The target is the protein with UniProt accession A8XHQ1.

Target sequence: MVQIWQMEPYPCGDPRLPHHLFPPKKITPDELSKRTGTLYWKLDTLDQVALAKRLTTLKLEHNFKKEDIFTLDAETTANFDDKIEELFEESSVPFEQARMIIEGSAYYDVEDKNGQWVRIFCEYGDLILIPSNTCFRFTTTPKNFVKMRRFYKEEEGN

Starting minibinder sequence: SKTWRIEIVIEFDSPLEALWKAEYFMFELARLARKHGITLRVEIETTENGKVRYTWEIEGVSEEVAREIAELLREFFPDAKVTIRKE

This is the structural model for those sequences.
Amino acid sequence: MVQIWQMEPYPCGDPRLPHHLFPPKKITPDELSKRTGTLYWKLDTLDQVALAKRLTTLKLEHNFKKEDIFTLDAETTANFDDKIEELFEESSVPFEQARMIIEGSAYYDVEDKNGQWVRIFCEYGDLILIPSNTCFRFTTTPKNFVKMRRFYKEEEGN
Amino acid sequence: SKTWRIEIVIEFDSPLEALWKAEYFMFELARLARKHGITLRVEIETTENGKVRYTWEIEGVSEEVAREIAELLREFFPDAKVTIRKE
Repeated sequence: MVQIWQMEPYPCGDPRLPHHLFPPKKITPDELSKRTGTLYWKLDTLDQVALAKRLTTLKLEHNFKKEDIFTLDAETTANFDDKIEELFEESSVPFEQARMIIEGSAYYDVEDKNGQWVRIFCEYGDLILIPSNTCFRFTTTPKNFVKMRRFYKEEEGN
Repeated sequence: SKTWRIEIVIEFDSPLEALWKAEYFMFELARLARKHGITLRVEIETTENGKVRYTWEIEGVSEEVAREIAELLREFFPDAKVTIRKE
């Protein structure tokens, strides 16, 4: 079961800590979608046919033309601390993007229409789609390791 | 210093066939990325002839991984164009 929670309004300290409310307020994938437009799927990584169909459909429906395998690992990534700081900066882009976790874990935070932040705990087999013009930010968990497939559209005007 | 960059290019006649075949190939490359420290990027474009061109760029490839990629290519895409450069 994917874990999604309302973030505290002004998180202090290490961004890789949970930063949930007290008591925690869990959010469903349907609530995530209503508040932020962000979509979530749990992929069956043991069923290669279903996985290929889901990813093929995703790429066709959203015209994703570029992808990579991205790794962030405190043990091997050069300048890890600088990179994790940079990746946690609030970002917004004029195109939708998708992320599939293939190893490790990460947090994706998305801002809703009221300026409140929701944190998605992404693990192996999780797929998210962040809509265009949505403010988001990224960090690892305290395990400091994630490997993911990233999907994006061909950049236009660049 | 003992690694290579590999570029793999293939053109497909059908967008659906391309996505299915390429996705199964991606599953194998992702398995290699999990087992070894390789970096992978993919670009997909429609050519002027209406074909779909996939370009895989693979970095950090050791001799062992290069042999595994060659075996995968013979299985999936024996007609692929392959370029190898030393890093």

All structures here were computer models, and every effect on binding was predicted from them rather than measured.

In trial 1, the Leu40Phe variant was predicted to be a weaker binder than the starting design, which remained the baseline. Leu40 sat on the binder's second strand, where it hydrogen-bonded backbone to backbone with target Ile69 and packed against the same residue. Phenylalanine kept both interactions, and the binder's first helix even picked up contacts with target Lys59, Glu67 and Lys147. The contacts therefore did not explain the loss, though the ring may have been an awkward fit.

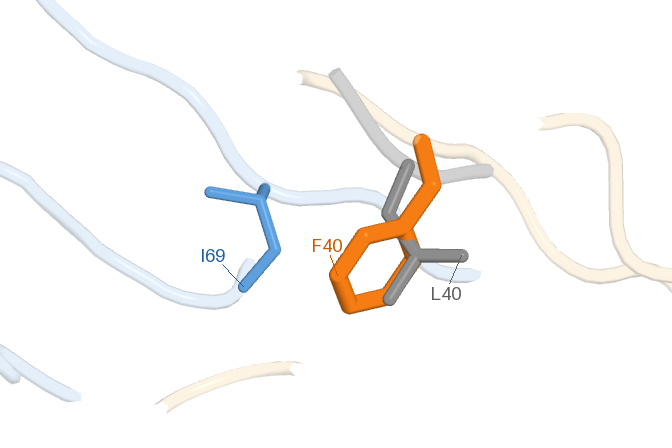
Leu40Phe beside target Ile69, with the old side chain in gray, the new one in orange and the target residue in blue. Dashes in these pictures mark polar contacts in a single prediction; only those that persist from model to model count as bonds in the text.

In trial 2, Leu40Lys was predicted to perform far worse against the target than the baseline. Where leucine had lain against target Ile69, lysine left the binder without a reliable placement. The likely problem was the cost of bringing a charge into a hydrophobic contact.

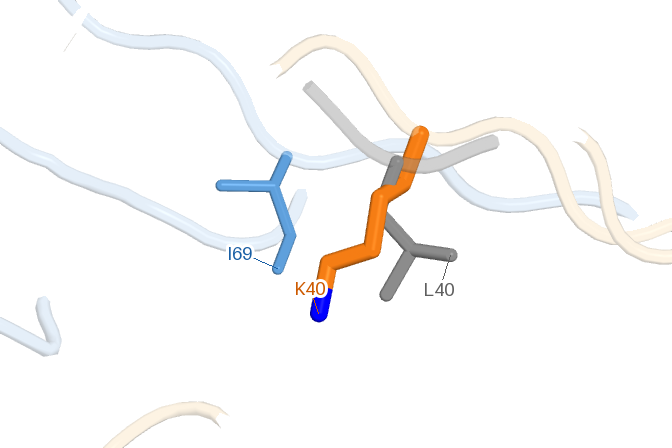
Leu40Lys, shown with target Ile69.

With Leu40Ile in trial 3, the binder was predicted to hold the target more firmly, and this became the baseline. Isoleucine preserved the backbone pairing and the packing with target Ile69, while binder Met26 lost its contact with target Arg149. No added contact accounted for the gain, but β-branched side chains favor extended backbones, so isoleucine may have steadied the strand while keeping leucine's hydrophobic bulk.

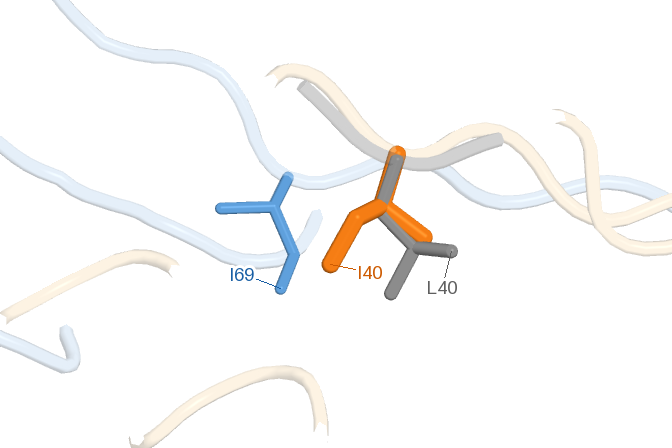
Leu40Ile, shown with target Ile69.

Trial 4 made Ile40Val + Val42Gln, and predicted binding held about steady, so the baseline stayed. Valine, also β-branched, kept the interactions with target Ile69. Further along the strand, Gln42 retained the backbone pairing and packing with target Glu67 and added a hydrogen bond to target Lys59, while binder Arg41 traded packing on target Asp68 for a salt bridge to Glu156. The new polar contacts may only have repaid the cost of shedding water, or the two mutations may have offset each other.

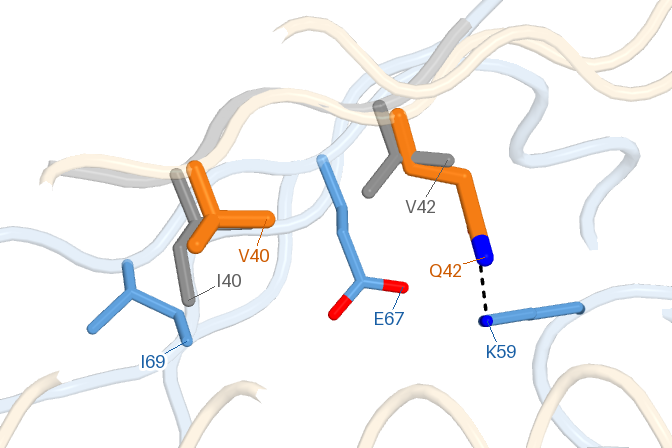
Ile40Val + Val42Gln, with target Lys59, Glu67 and Ile69.

The Trp20Glu + Glu28Arg variant of trial 5 was essentially no different from the baseline in predicted binding, and it was not kept. Both positions lay on the binder's first helix. Trp20 had rested against target Lys53, whereas glutamate only grazed target Thr56, and position 28 made no consistent contact before or after. This suggested that the large ring at position 20 was dispensable, although compensation by the second mutation could not be excluded.

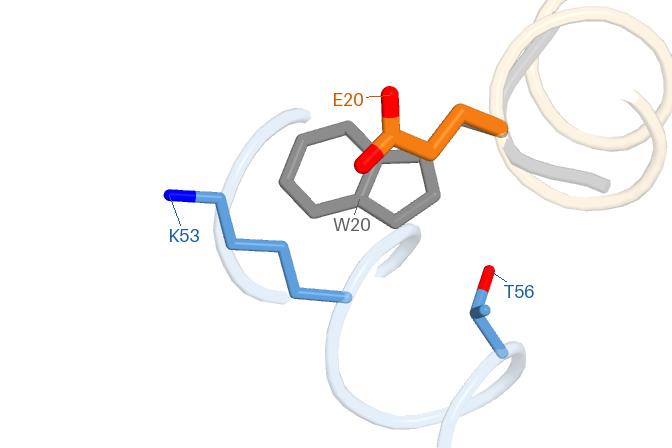
Trp20Glu, with target Lys53 and Thr56.

In trial 6, Glu23Tyr + Glu28Gln performed far worse than the baseline in the predictions. Binder Glu23 had packed against target Ala52 and Leu55 and formed salt bridges with Lys59 and Arg149, despite the like charge of target Glu67 nearby. The variant had no trustworthy binding mode from which to read new contacts. Since binder Glu28 had not engaged the target, losing the carboxylate between two positive side chains seemed the likelier cause, though the mutations were not tried separately.

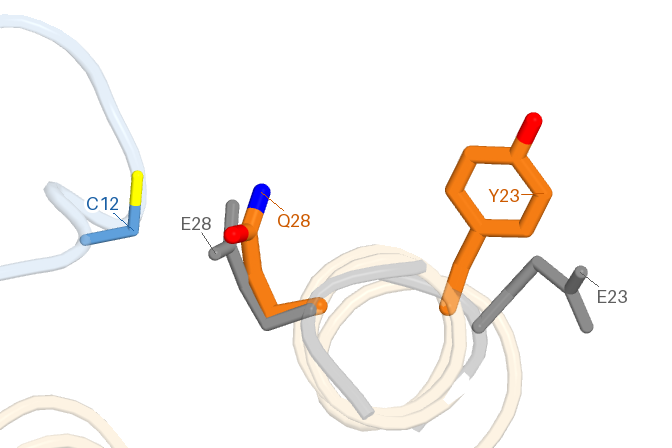
Glu23Tyr + Glu28Gln, with the old binder superimposed on the new pose and target Cys12 drawn.

With Phe27Ile + Glu28Lys in trial 7, the modelled binder gripped the target more firmly, and both mutations joined the baseline. Ile27 covered the same patch of target helix as phenylalanine had, namely Gln48, Leu51 and Ala52, so that patch did not require an aromatic ring. Lys28 gave a previously idle position a hydrogen bond to target Gln48, whose amide makes a good partner for an amine on a long, flexible arm. Binder Met26 also gained contact with target Glu67, while binder Leu19 let go of target Thr56. Either mutation, or both, could have supplied the gain.

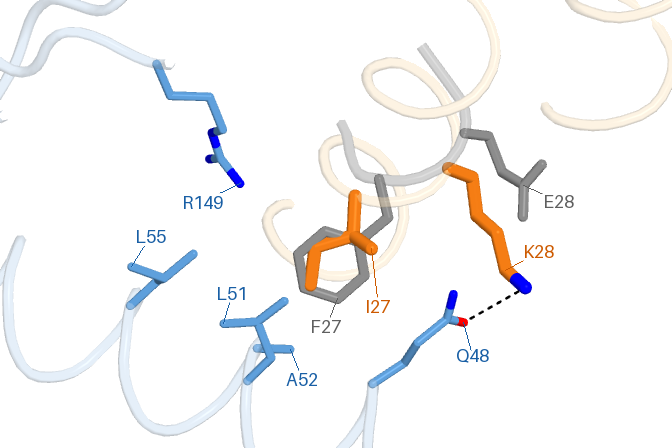
Phe27Ile + Glu28Lys, with target Gln48, Leu51, Ala52, Leu55 and Arg149.

For Leu16Thr + Ala30Ile in trial 8, predicted binding worsened, and the baseline stood. On the binder's first helix, position 16 only brushed target Thr56 and Leu60 with either side chain. Ala30 had scarcely reached target Ile69 and Ile102, whereas isoleucine packed against Ile69 and Arg149. Among the surrounding shifts, binder Ala33 lost target Ile69 and binder Met26 lost target Glu67. Isoleucine may have crowded its neighbors, or threonine, a poorer helix former than leucine, may have unsettled the helix.

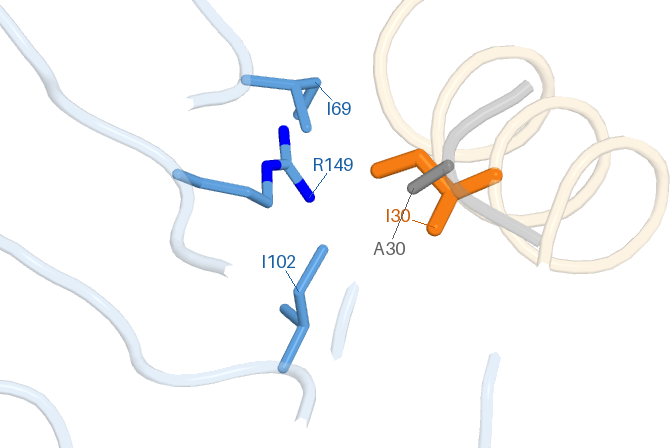
Ala30Ile, with target Ile69, Ile102 and Arg149.

In trial 9, the Met26Ile variant was predicted to be a far weaker binder than the baseline, and methionine was retained. From the first helix, Met26 had reached across to Glu67, Ile69 and Arg149 on the target's strands. Isoleucine made only glancing contact with target Lys59, Glu67 and Arg149, and a new backbone hydrogen bond involving binder Arg34 and target Lys147 did not make up for it. Hydrophobicity alone was evidently not enough here, and the site probably needed the reach and flexibility of an unbranched chain.

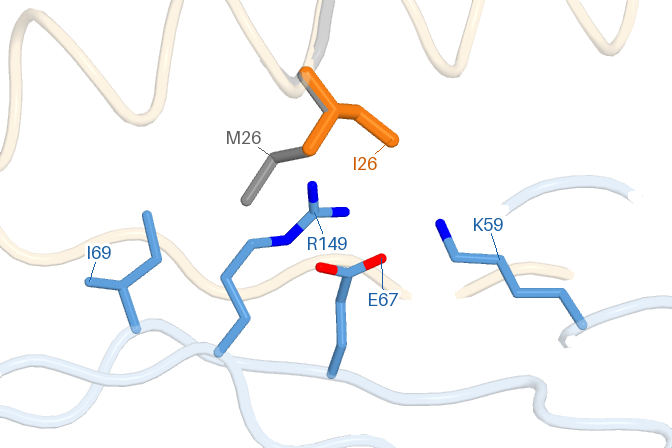
Met26Ile, with target Lys59, Glu67, Ile69 and Arg149.

Lys28Glu + Ile40Asp, in trial 10, was computed to perform far worse against the target than the baseline and was dropped. It removed both the amine that had bonded to target Gln48 and the hydrophobic side chain against target Ile69, and no convincing complex emerged. Earlier designs had docked with Glu28, so suspicion fell mainly on Asp40. Aspartate is charged and a poor strand former, and the result echoed that of lysine at the same position.

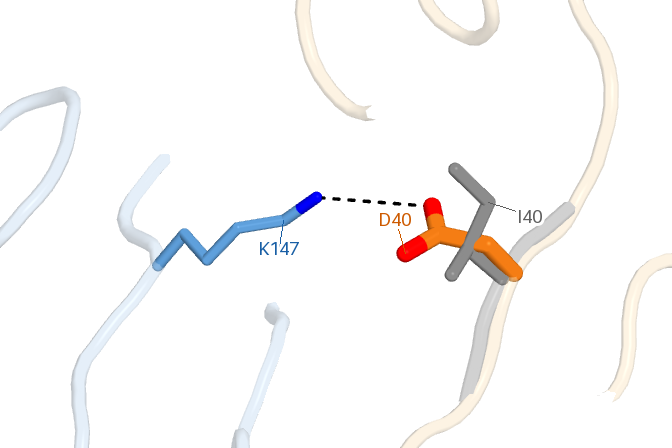
Ile40Asp, with the old binder superimposed on the new pose and target Lys147 drawn.

With Ala30Val + Arg31Glu in trial 11, the binder was expected to hold the target more tightly, and the pair was carried forward. Val30 packed against target Ile102 and Arg149, where alanine had offered only marginal contact. Next to it on the helix, Glu31 hydrogen-bonded to target Gln48, whereas arginine had found no lasting partner. Valine may have filled the space more comfortably than isoleucine, but each came with a second mutation. Binder Met26 and Ala33 lost the same contacts as in trial 8, so those losses alone were a poor explanation of that earlier setback.

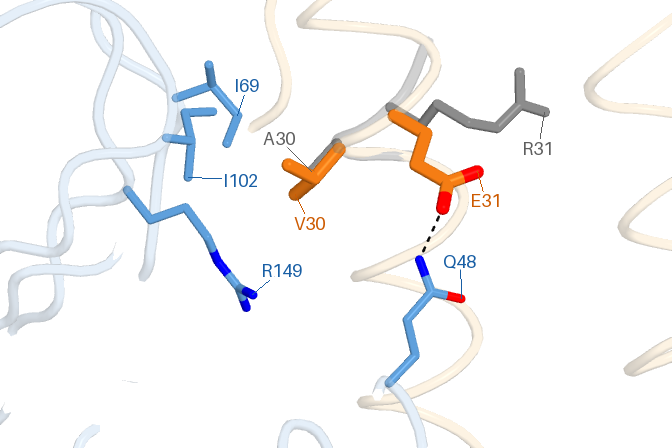
Ala30Val + Arg31Glu, with target Gln48, Ile69, Ile102 and Arg149.

Trial 12 introduced Lys28Asn + Arg34Asn, and computed binding worsened, leaving the baseline unchanged. Asn28 only skimmed target Gln48, to which lysine had hydrogen-bonded. Arg34, further along the helix, had bonded to the backbone of target Ile102 and leaned on Tyr124, and asparagine replaced both interactions with a hydrogen bond to target Lys147. Binder Val30 also shifted from target Ile102 and Arg149 onto Ile69. Asparagine was probably too short to stand in for these long side chains, though the cost could not be divided between the two sites.

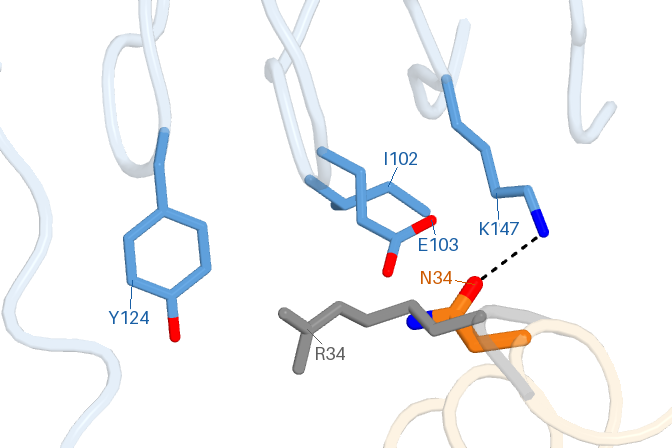
Arg34Asn, with target Ile102, Glu103, Tyr124 and Lys147.

The Glu31Leu + Val42Thr variant of trial 13 was predicted to bind about as well as the baseline and was not adopted. Leu31 gave up the hydrogen bond to target Gln48 and made only a light contact there. Thr42 kept its backbone pairing with target Glu67 but lost the packing, while binder Arg34 gained a hydrogen bond to target Tyr124. Unless that gain masked the losses, neither the Glu31 bond nor the Val42 packing appeared to contribute much.

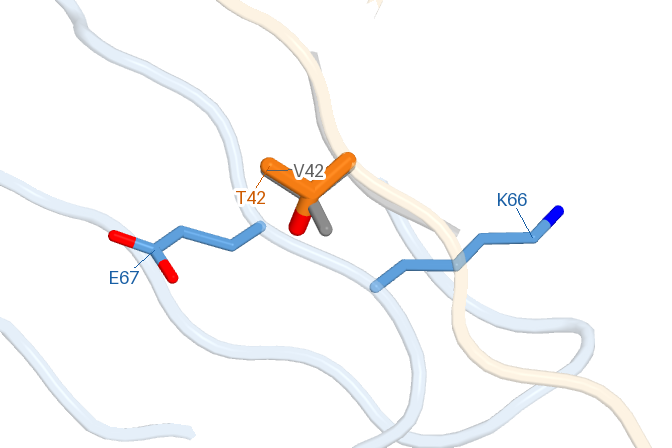
Val42Thr, with target Lys66 and Glu67.

In trial 14, Trp20Tyr + Glu43Asp was predicted to perform slightly better than the baseline, and it was kept. In the baseline, Trp20 had spread over target Val49, Ala52, Lys53 and Thr56, and the smaller tyrosine retained Lys53 and Thr56. On the binder's strand, Asp43 formed a salt bridge with target Lys66, against which Glu43 had merely packed. The shorter acid may have positioned its charge better, but glutamate had made the same bridge in some earlier models, and the small gain could not be assigned to either mutation.

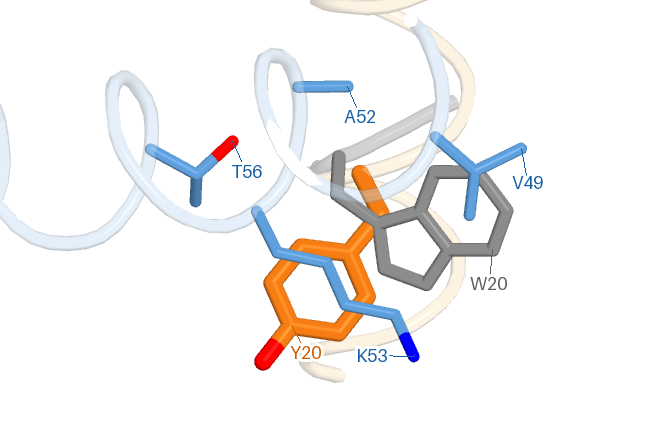
Trp20Tyr, with target Val49, Ala52, Lys53 and Thr56.

The best design overall thus carried Trp20Tyr + Phe27Ile + Glu28Lys + Ala30Val + Arg31Glu + Leu40Ile + Glu43Asp. It was predicted to bind far better than the starting design, and its interface was modelled with confidence.

Final sequence: SKTWRIEIVIEFDSPLEALYKAEYFMIKLVELARKHGITIRVDIETTENGKVRYTWEIEGVSEEVAREIAELLREFFPDAKVTIRKE

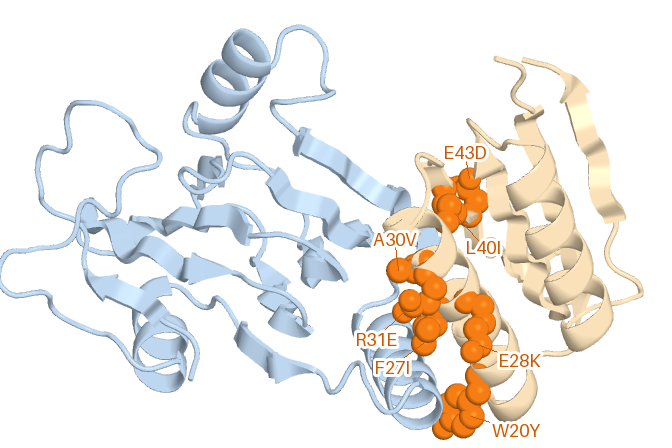
The whole final complex, with the target in pale blue, the binder in pale orange and the side chains that differ from the start as orange spheres.

Taken together, the predictions favored a binder that paired a strand with the target's strand and laid a helix alongside. Binder positions 40, 42 and 44 made the backbone hydrogen bonds to target Ile69, Glu67 and Lys65, respectively. Position 40 did best with a β-branched hydrophobic residue, with isoleucine the best supported choice. Position 42 appeared to tolerate neutral polar residues, and an acid at 43 complemented target Lys66.

On the binder's helix, the predictions favored glutamate at 23 between target Lys59 and Arg149, and a long, flexible methionine at 26. With support only from paired mutations, they also favored isoleucine at 27 against target Leu51 and Ala52, valine at 30 against target Ile102 and Arg149, and long hydrogen-bond donors at 28 and 34 to reach target Gln48 and the Ile102 backbone. Binder Leu19, Tyr20 and Tyr24 completed the packing along the target helix, and positions 20 and 31 seemed fairly permissive. The changes to avoid, by these predictions, were a charge or a phenyl ring at 40, a shorter branched side chain at 26, and probably removing the acid at 23 or shortening 28 and 34 together.